Substitutions in a nanobody against the flagellar regulatory protein FliT

Target, FliT from Enterobacterales: MEANLGLLQHYQQLLATSTAMLVLTKSGRWDELIAYEVDYLSAVEKLTRFQDASEIAPHLQAQIRPILKQILDNEVELKALLNQRMEELRALVGQTSRQHNLNAAYGRLSGNILFPNDL

Starting nanobody: QLQLVESGGGLVQAGGSMRLSCAASGSERAIRLGWHRQAPGKQRELVAAIVIGIPIYDDSVKGRFTISRDNTKNTVYLQMNSLKVEDTAVYYCARNTGMLLLGEQYWGQGTQVTVSS

Modelled complex:
């Protein structure tokens, strides 16, 4: 019971982090976005490990489910924005003939962003 | 490398039940695991998933399908009850080791589920 209250707060914190990442993406603050993603994944792994050992009361699950749906919606929007940005950069690099240097730099930064056909 | 092996598909009459299994080879913990399906001529759609420990269901299967997992066998199950002809599709197991920008998504080969009237 006490762990269930702390559990809800952990999911609420994940949503807050996910929302902050979306704001950073819309603001073009890419360096900060990567750091947030690392912290976000660490928190998710901790929660997943915790869930393996415990039972979650149905009423608590009902409170968590809308939080998770919002996180998933944020993920869809984040990926769409990042894909749009990569397409814009690709077009710009092709037009300016500086594509080698920009592709190498942005490729390393976005190496974890899969193009749609890789999914 | 993570590999996903689906089993349990086949032919079943409407109103019947079927259980799909998806075993993973490998040690990597999945943060999101579940099932998608694709009917002929349609896009692949989510059926059910365990997302950060919580089951999420598409409205079309809520109350009829149940997702569960056995961590000791690294296996996820989809129990499908009260099957309808509209449930006919290739069912794909999916696992994701991360969220957002980090991690990898893995798909099984798919298993055919056919519901006859």
């Amino acid at each position: 019971m006490e762990a269930n209250l702390g559990l809800l707060q952990h999911y609420q914190q994940l949503l807050a982090t996910s929302t902050a990442m979306l704001v950073l993406t819309k603001s073009g603050r890419w360096d900060e976005l990567i750091a947030y993603e690392v912290d976000y994944l660490s928190a998710v792994e901790k929660l997943t490990r915790f869930q393996d050992a415990s039972e979650i009361a149905p009423h608590l699950q009902a409170q968590i489910r809308p939080i998770l749906k919002q996180i998933l919606d944020n993920e869809v929007e984040l990926k769409a924005l990042l894909n749009q940005r990569m397409e814009e950069l690709r077009a710009l690099v092709g037009q300016t003939s500086r594509q080698h240097n920009l592709n190498a730099a942005y490729g390393r930064l976005s190496g974890n962003i899969l193009f749609p056909n890789d999914l | 490398q993570l590999q996903l092996v689906e089993s349990g598909g086949g032919l079943v009459q409407a109103g019947g039940s079927m259980r799909l299994s998806c075993a993973a080879s490998g040690s990597e913990r999945a943060i999101r695991l579940g099932w998608h399906r694709q009917a002929p001529g349609k896009q692949r759609e989510l059926v059910a998933a365990i997302v950060i420990g919580i089951p999420i269901y598409d409205d079309s299967v809520k109350g009829r399908f149940t997702i569960s997992r056995d961590n000791t066998k690294n296996t996820v199950y989809l129990q499908m009850n009260s099957l309808k002809v509209e449930d006919t599709a290739v069912y794909y197991c999916a696992r994701n080791t991360g969220m957002l920008l980090l991690g990898e998504q893995y798909w099984g080969q798919g298993t055919q589920v056919t519901v006859s009237s």

The site is mostly helical, with FliT's Tyr11, Met21, Tyr40, Leu47, Leu68 and Leu78 lying among its charged Glu37, Arg65 and Glu75. All structures and outcomes here are computed predictions, not laboratory measurements. Numbering is sequential along each chain. Substituted residues always belong to the nanobody, and the partners they touch belong to FliT. The baseline is the best design so far, initially the starting nanobody.

1. Q: What happens with Ile54 to Met, Leu101 to Val and Leu102 to Phe? Ile54 touches FliT's Ile64 and Leu68, and both leucines meet Glu37.
A: The mutant is inferior by the score. Met54 adds contacts, but Val101 loses Leu33 and Leu82, and Phe102 loses a backbone hydrogen bond to Glu37, suggesting a looser CDR3.

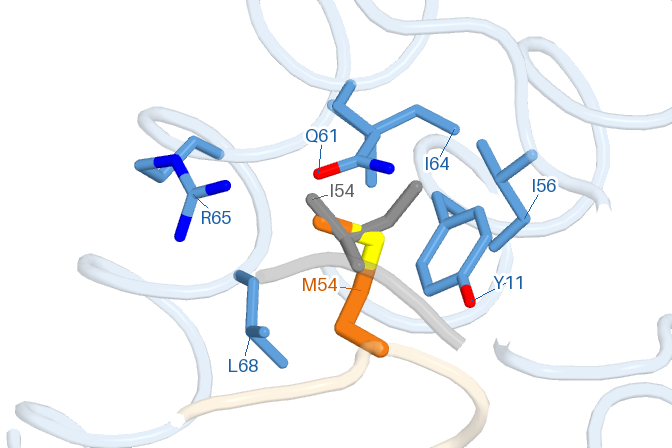
Ile54 to Met near FliT's Ile64 and Leu68, with the old side chain gray, the new orange and target residues blue. The close-ups each come from a single predicted structure, whose polar contacts are dashed; only those that persist from model to model count as bonds in the text.

2. Q: What about Ile31 to Ser, Ile54 to Tyr and Leu100 to Asn? The originals touch FliT's Val44, Ile64 and Met21, respectively.
A: This is expected to hurt. No reliable pose emerges, so contacts cannot explain why.

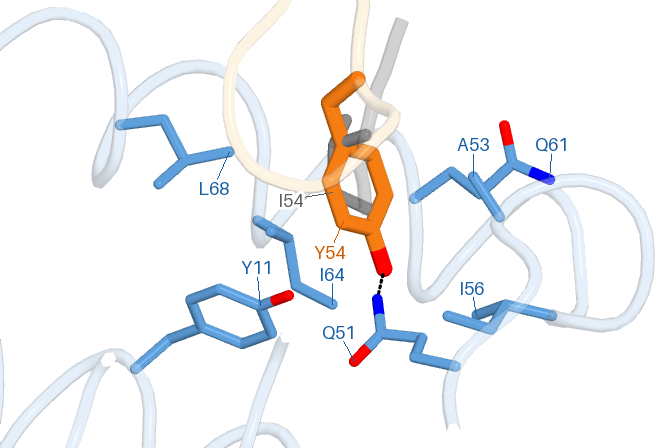
Ile54 to Tyr near FliT's Gln61, Ile64 and Leu68.

3. Q: How do Arg32 to Asn, Ile52 to Leu and Leu101 to Val fare? Arg32 pairs with FliT's Glu75, Ile52 touches Tyr11 and Leu47, and Leu101 reaches Leu82.
A: The score is about level. The salt bridge disappears and Val101 moves to Glu75 and Val76, perhaps compensating.

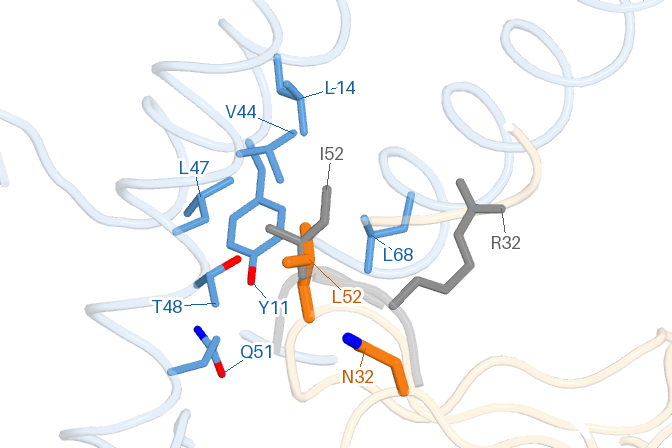
Ile52 to Leu and Arg32 to Asn, with FliT's Tyr11 and Leu47.

4. Q: What follows from Ile52 to Phe, Ile54 to Val and Gly98 to Leu? Both isoleucines touch FliT's Leu68, and Gly98 grazes Leu41.
A: Little change is predicted. Phe52 adds Thr48 and Gln51, and Leu98 rests on Leu41, possibly offsetting losses such as Ile64.

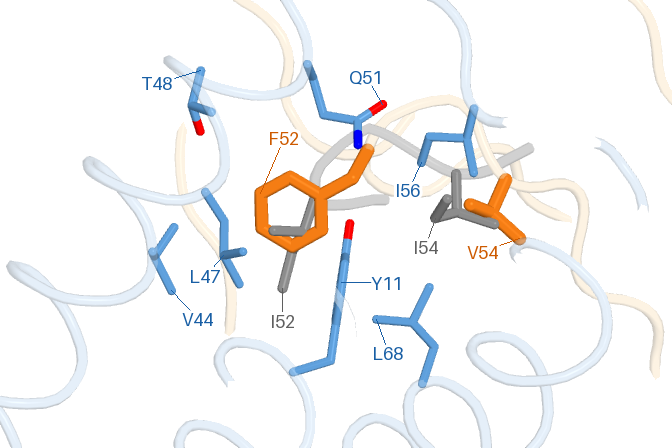
Ile52 to Phe and Ile54 to Val, with FliT's Gln51 and Leu68.

5. Q: And Arg32 to Gly, Pro55 to Thr and Met99 to Leu? Arg32 pairs with FliT's Glu75, Pro55's backbone bonds to Arg65, and Met99 touches Tyr40 and Val44.
A: The set is computed to be roughly neutral. Thr55 hydrogen-bonds to Gln61 and Arg65, which may balance the lost salt bridge.

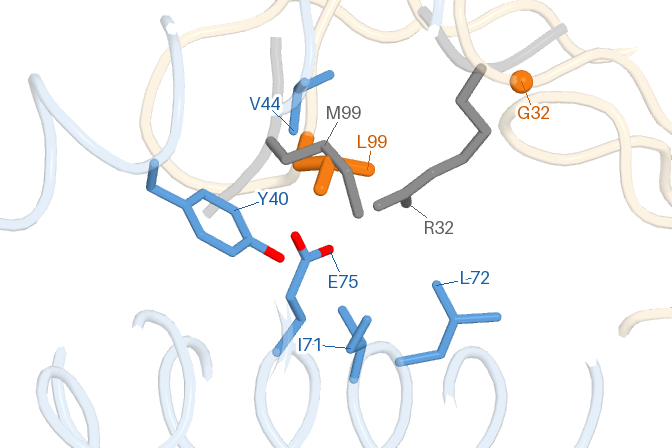
Met99 to Leu and Arg32 to Gly, with FliT's Tyr40 and Glu75.

6. Q: What comes of Ala30 to Val, Ile52 to Leu and Leu100 to Asn? Ala30 grazes FliT's Thr48, Ile52 touches Tyr11, and Leu100 sits among Met21, Tyr40, Glu75 and Leu78.
A: The mutant is superior by the score and becomes the baseline. Leu52 meets Tyr11, Leu47 and Thr48, Asn100 hydrogen-bonds to Glu37, and the nanobody's Leu101 takes over Leu100's pocket. This shift may satisfy a polar group while keeping the greasy pocket covered.

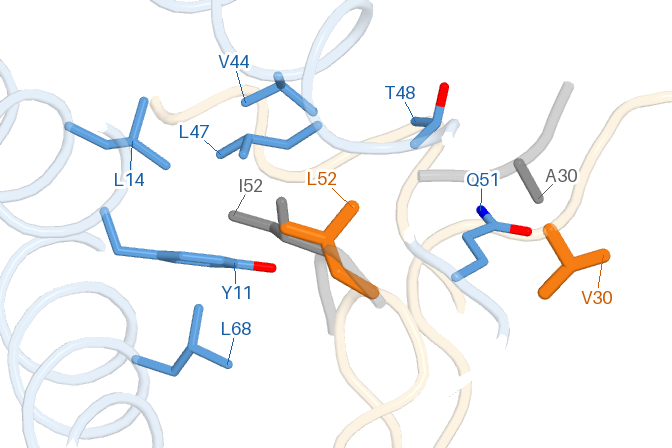
Ile52 to Leu and Ala30 to Val, with FliT's Tyr11, Leu47 and Thr48.

7. Q: How about Pro55 to Thr, Ile56 to Leu and Leu101 to Tyr? The first two contact FliT's Arg65, while Leu101 occupies the Met21 pocket.
A: These are expected to help, and all three enter the baseline. Thr55 hydrogen-bonds to Gln61 and Arg65, Leu56 touches Arg65 and Lys69, and Tyr101 spans Met21, Leu78, Lys79 and Leu82. Threonine's hydroxyl and tyrosine's broad ring may both contribute.

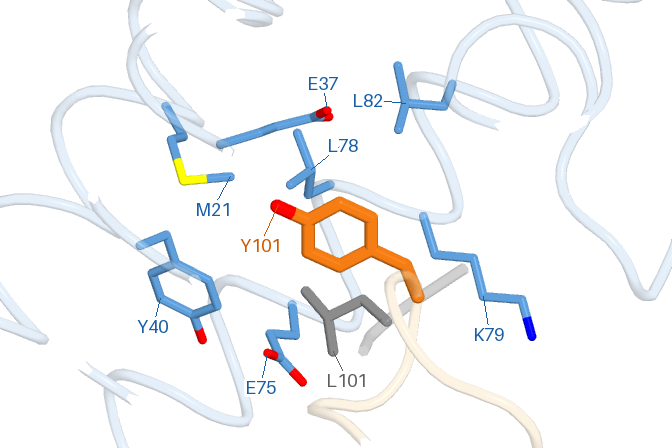
Leu101 to Tyr, binders superimposed, near FliT's Met21, Leu78 and Leu82.

8. Q: What do Arg29 to Tyr, Val51 to Gln and Gly103 to Pro do? Arg29 pairs with FliT's Glu45 and Asp52, Val51 touches Leu68, and Gly103 has no lasting partner.
A: They are computed to be strongly unfavorable. Tyr29 touches Gln51, and the nanobody's Gln51 bonds to Tyr11. Losing two salt bridges and placing an amide against Leu68 are plausible costs.

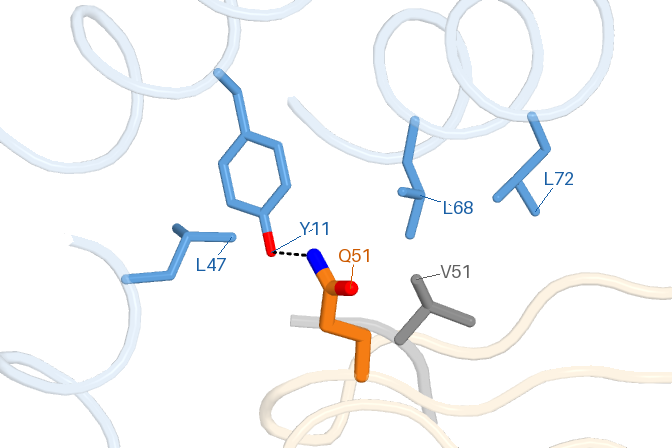
Val51 to Gln near FliT's Tyr11 and Leu68.

9. Q: What about Gly53 to Glu, Leu56 to Pro and Leu102 to Arg? Gly53's backbone bonds to FliT's Gln51, Leu56 touches Arg65, and Leu102 lies against Tyr40 and Leu41.
A: By the score, this is inferior. Arg102 pairs with Glu37, apparently too little to repay the lost contacts with Gln51, Arg65 and Tyr40.

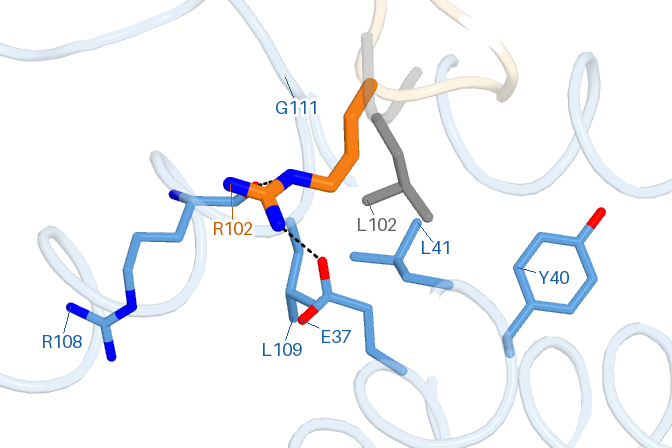
Leu102 to Arg near FliT's Glu37, Leu41 and Arg108.

10. Q: How do Asn100 to Asp, Tyr101 to Leu and Leu102 to Glu fare? The originals touch FliT's Glu75, the Met21 pocket and Leu41, respectively.
A: The score hardly moves, and the baseline stays. Of the three, only Leu101 holds a contact, with Lys79, so the contacts do not explain this tolerance.

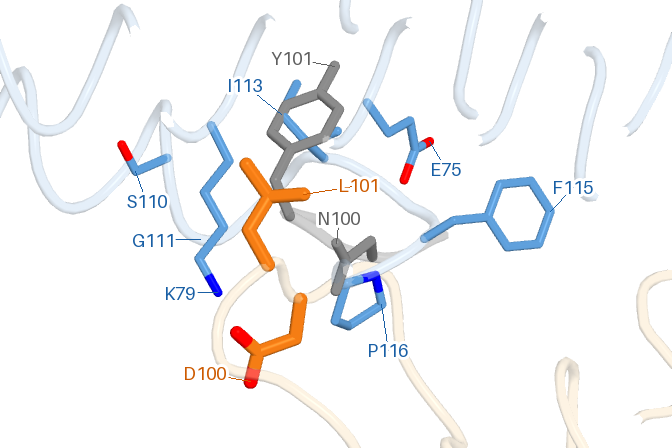
Tyr101 to Leu and Asn100 to Asp, with FliT's Glu75 and Lys79.

11. Q: And Leu52 to Val, Leu56 to Ile and Asn100 to His? The originals contact FliT's Tyr11, Arg65 and Glu75, respectively.
A: This is expected to hurt considerably. His100 adds Tyr40 and Leu41, but Ile56 moves to Leu68 and Val52 loses Tyr11, perhaps because valine is too short.

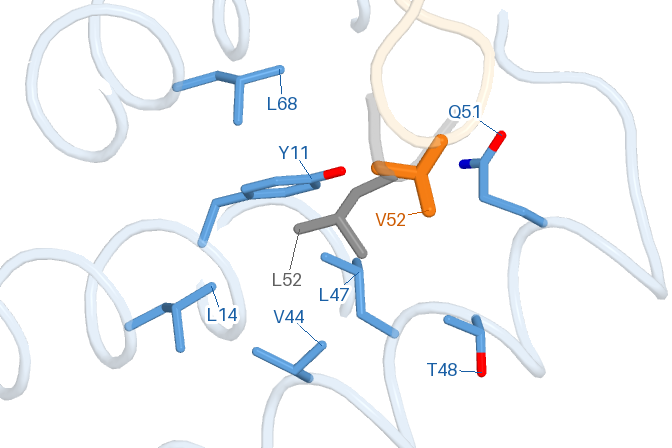
Leu52 to Val near FliT's Tyr11, Leu47 and Gln51.

12. Q: What happens with Leu52 to Asn, Ile54 to Leu and Asn100 to Leu? Leu52 and Ile54 both lean on FliT's Tyr11, and Asn100 meets Glu75.
A: The mutant is far inferior by the score. Leu100 reaches the Met21 pocket, but Asn52 makes only a hydrogen bond to Tyr11, and Leu54 leaves that ring. Lost nonpolar packing is a likely cause.

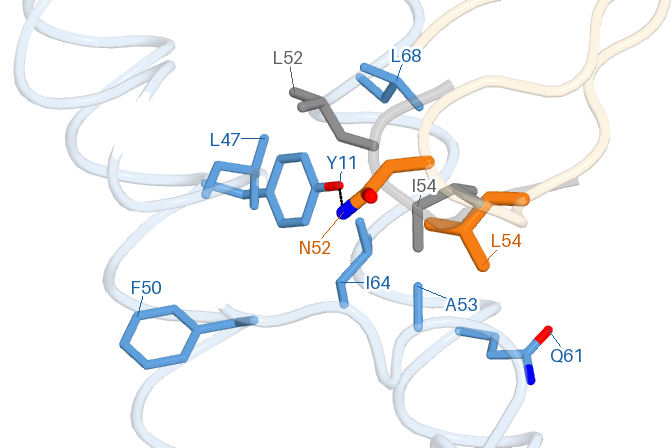
Ile54 to Leu and Leu52 to Asn, with FliT's Tyr11, Leu47 and Ile64.

13. Q: What follows from Val51 to Ser, Gly53 to Asn and Ile54 to Tyr? Val51 and Ile54 share FliT's Leu68, and Gly53 bonds to Gln51.
A: The result is computed to be very unfavorable, with no dependable pose. Both mutants carrying Tyr54 behave this way structurally, hinting that its ring fits poorly.

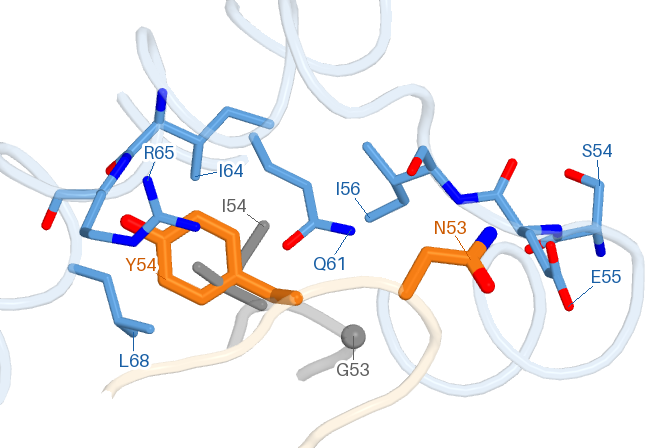
Ile54 to Tyr and Gly53 to Asn, overlaid on the earlier pose, with FliT's Ile64 and Leu68.

14. Q: How about Val51 to Phe, Gly53 to Trp and Asn100 to Lys? The originals contact FliT's Leu68, Gln51 and Glu75, respectively.
A: These are expected to hurt greatly. Two large rings might crowd CDR2, but the pose is too uncertain to tell.

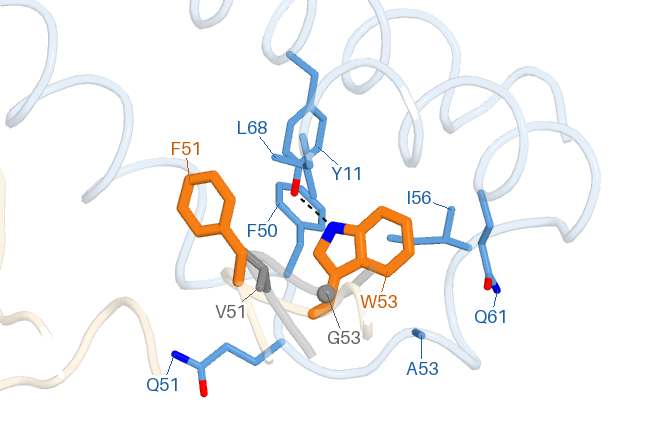
Gly53 to Trp and Val51 to Phe, with FliT's Tyr11, Gln51 and Leu68.

15. Q: What do Ile54 to Met, Asn100 to Asp and Tyr101 to Phe do? The originals touch FliT's Tyr11, Glu75 and the Met21 pocket, respectively.
A: The score marks this as much inferior. Phe101 stays in the pocket, but Met54 loses Tyr11 and Asp100 lies near Glu75. Repulsion may matter in this pose, though mutant 10 tolerates an Asp100 that makes no contact.

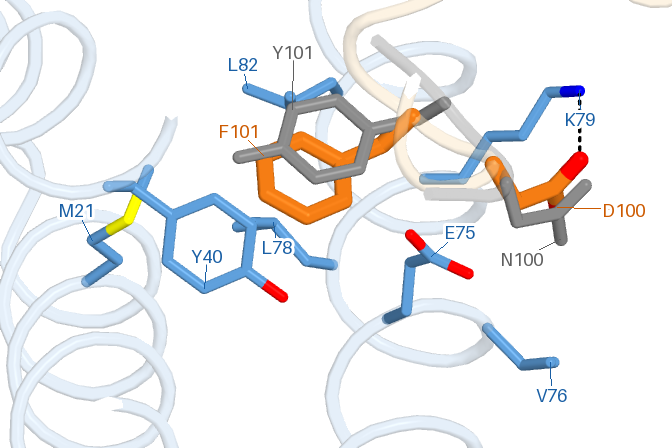
Tyr101 to Phe and Asn100 to Asp, with FliT's Met21, Glu75 and Leu78.

16. Q: What comes of Val51 to Leu, Leu56 to Glu and Met99 to Arg? The originals rest on FliT's Leu68, Arg65 and Tyr40, respectively.
A: The combination is computed to be unfavorable. Leu51 adds Leu72 and Glu56 pairs with Arg65, but Arg99 only brushes Asn112. Losing methionine's packing may outweigh the gains.

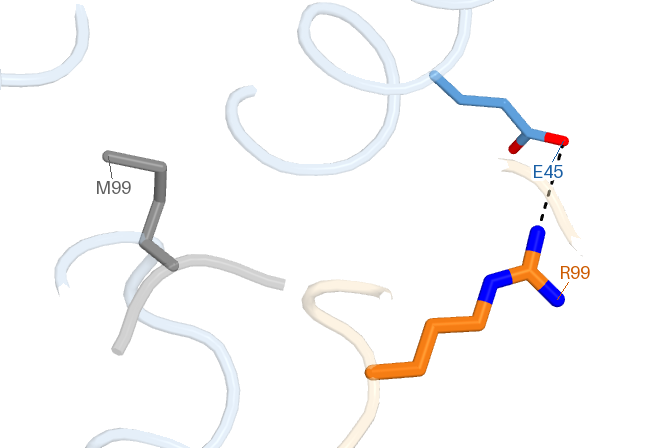
Met99 to Arg, binders superimposed, with FliT's Glu45.

17. Q: And Ile54 to Val, Leu56 to His and Tyr101 to Ile? Ile54 and Leu56 both touch FliT's Arg65, and Tyr101 fills the Met21 pocket.
A: This mutant is markedly inferior by the score. Val54 keeps only Ile64 and Leu68, His56 has no stable partner, and Ile101 touches just Glu75 and Lys79. Thinner packing in both loops probably accounts for it.

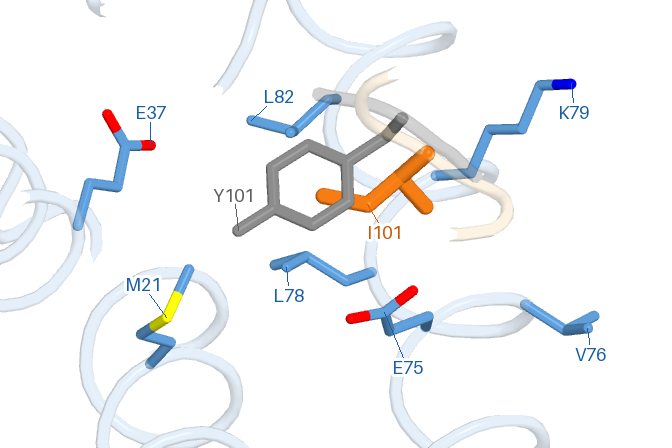
Tyr101 to Ile near FliT's Met21, Glu75 and Lys79.

18. Q: What about Glu28 to Val, Gly53 to Asn and Glu104 to Asp? Only Gly53 has a regular partner, FliT's Gln51.
A: The set is computed to be favorable and joins the baseline. The new residues scarcely engage FliT, with Asp104 just grazing Asn112. The benefit may be indirect, as the nanobody's Leu52 gains Thr48, its Ile54 gains FliT's Ile56, and its Tyr57 makes a backbone bond to Lys69.

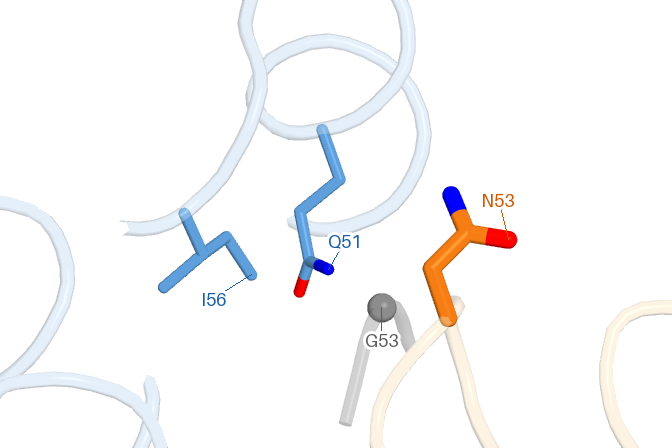
Gly53 to Asn near FliT's Gln51 and Ile56.

19. Q: How do Asn53 to His, Asn100 to Leu and Leu102 to Arg fare? Asn53 lacks a lasting contact, while the other two touch FliT's Tyr40.
A: They are expected to hurt. His53 bonds to Tyr11, Leu100 keeps Tyr40, and Arg102 pairs with Glu37. However, Arg102 leaves Tyr40 and approaches the like-charged Arg108, which may outweigh those contacts.

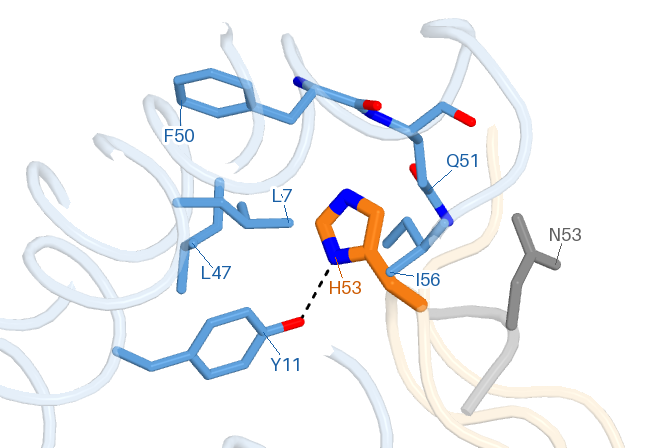
Asn53 to His near FliT's Tyr11, Phe50 and Gln51.

The best design is mutant 18, which builds on mutants 6 and 7 and is far superior to the start by the score: QLQLVESGGGLVQAGGSMRLSCAASGSVRVIRLGWHRQAPGKQRELVAAIVLNITLYDDSVKGRFTISRDNTKNTVYLQMNSLKVEDTAVYYCARNTGMNYLGDQYWGQGTQVTVSS

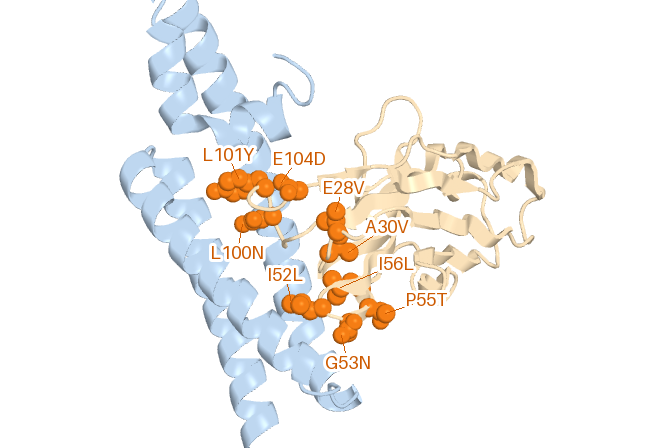
The final complex, with FliT pale blue, the nanobody pale orange and side chains that differ from the start as orange spheres.

What does FliT want from a binder? In this confidently modelled interface, the predictions favor two largely nonpolar anchors. In CDR2, aliphatic Val51, Leu52, Ile54 and Leu56 cover the surface around FliT's Tyr11, Leu47, Ile64 and Leu68. In CDR3, aromatic Tyr101 lies against FliT's Met21, Leu78 and Leu82 and hydrogen-bonds to Glu37, supported by nonpolar Met99 and Leu102 and a small, neutral Asn100. Polar links complete the fit: the nanobody's Arg29 and Asp59 pair with FliT's Asp52 and Lys69, and its Thr55 and Tyr57 make backbone bonds to Arg65 and Lys69.

The predictions disfavor mutants that replace Val51, put Val or Asn at 52, put Tyr or Met at 54, or bring Arg to 99 or 102. A new salt bridge does not appear to make up for lost packing. Because the substitutions come in groups, each single-position preference remains an inference.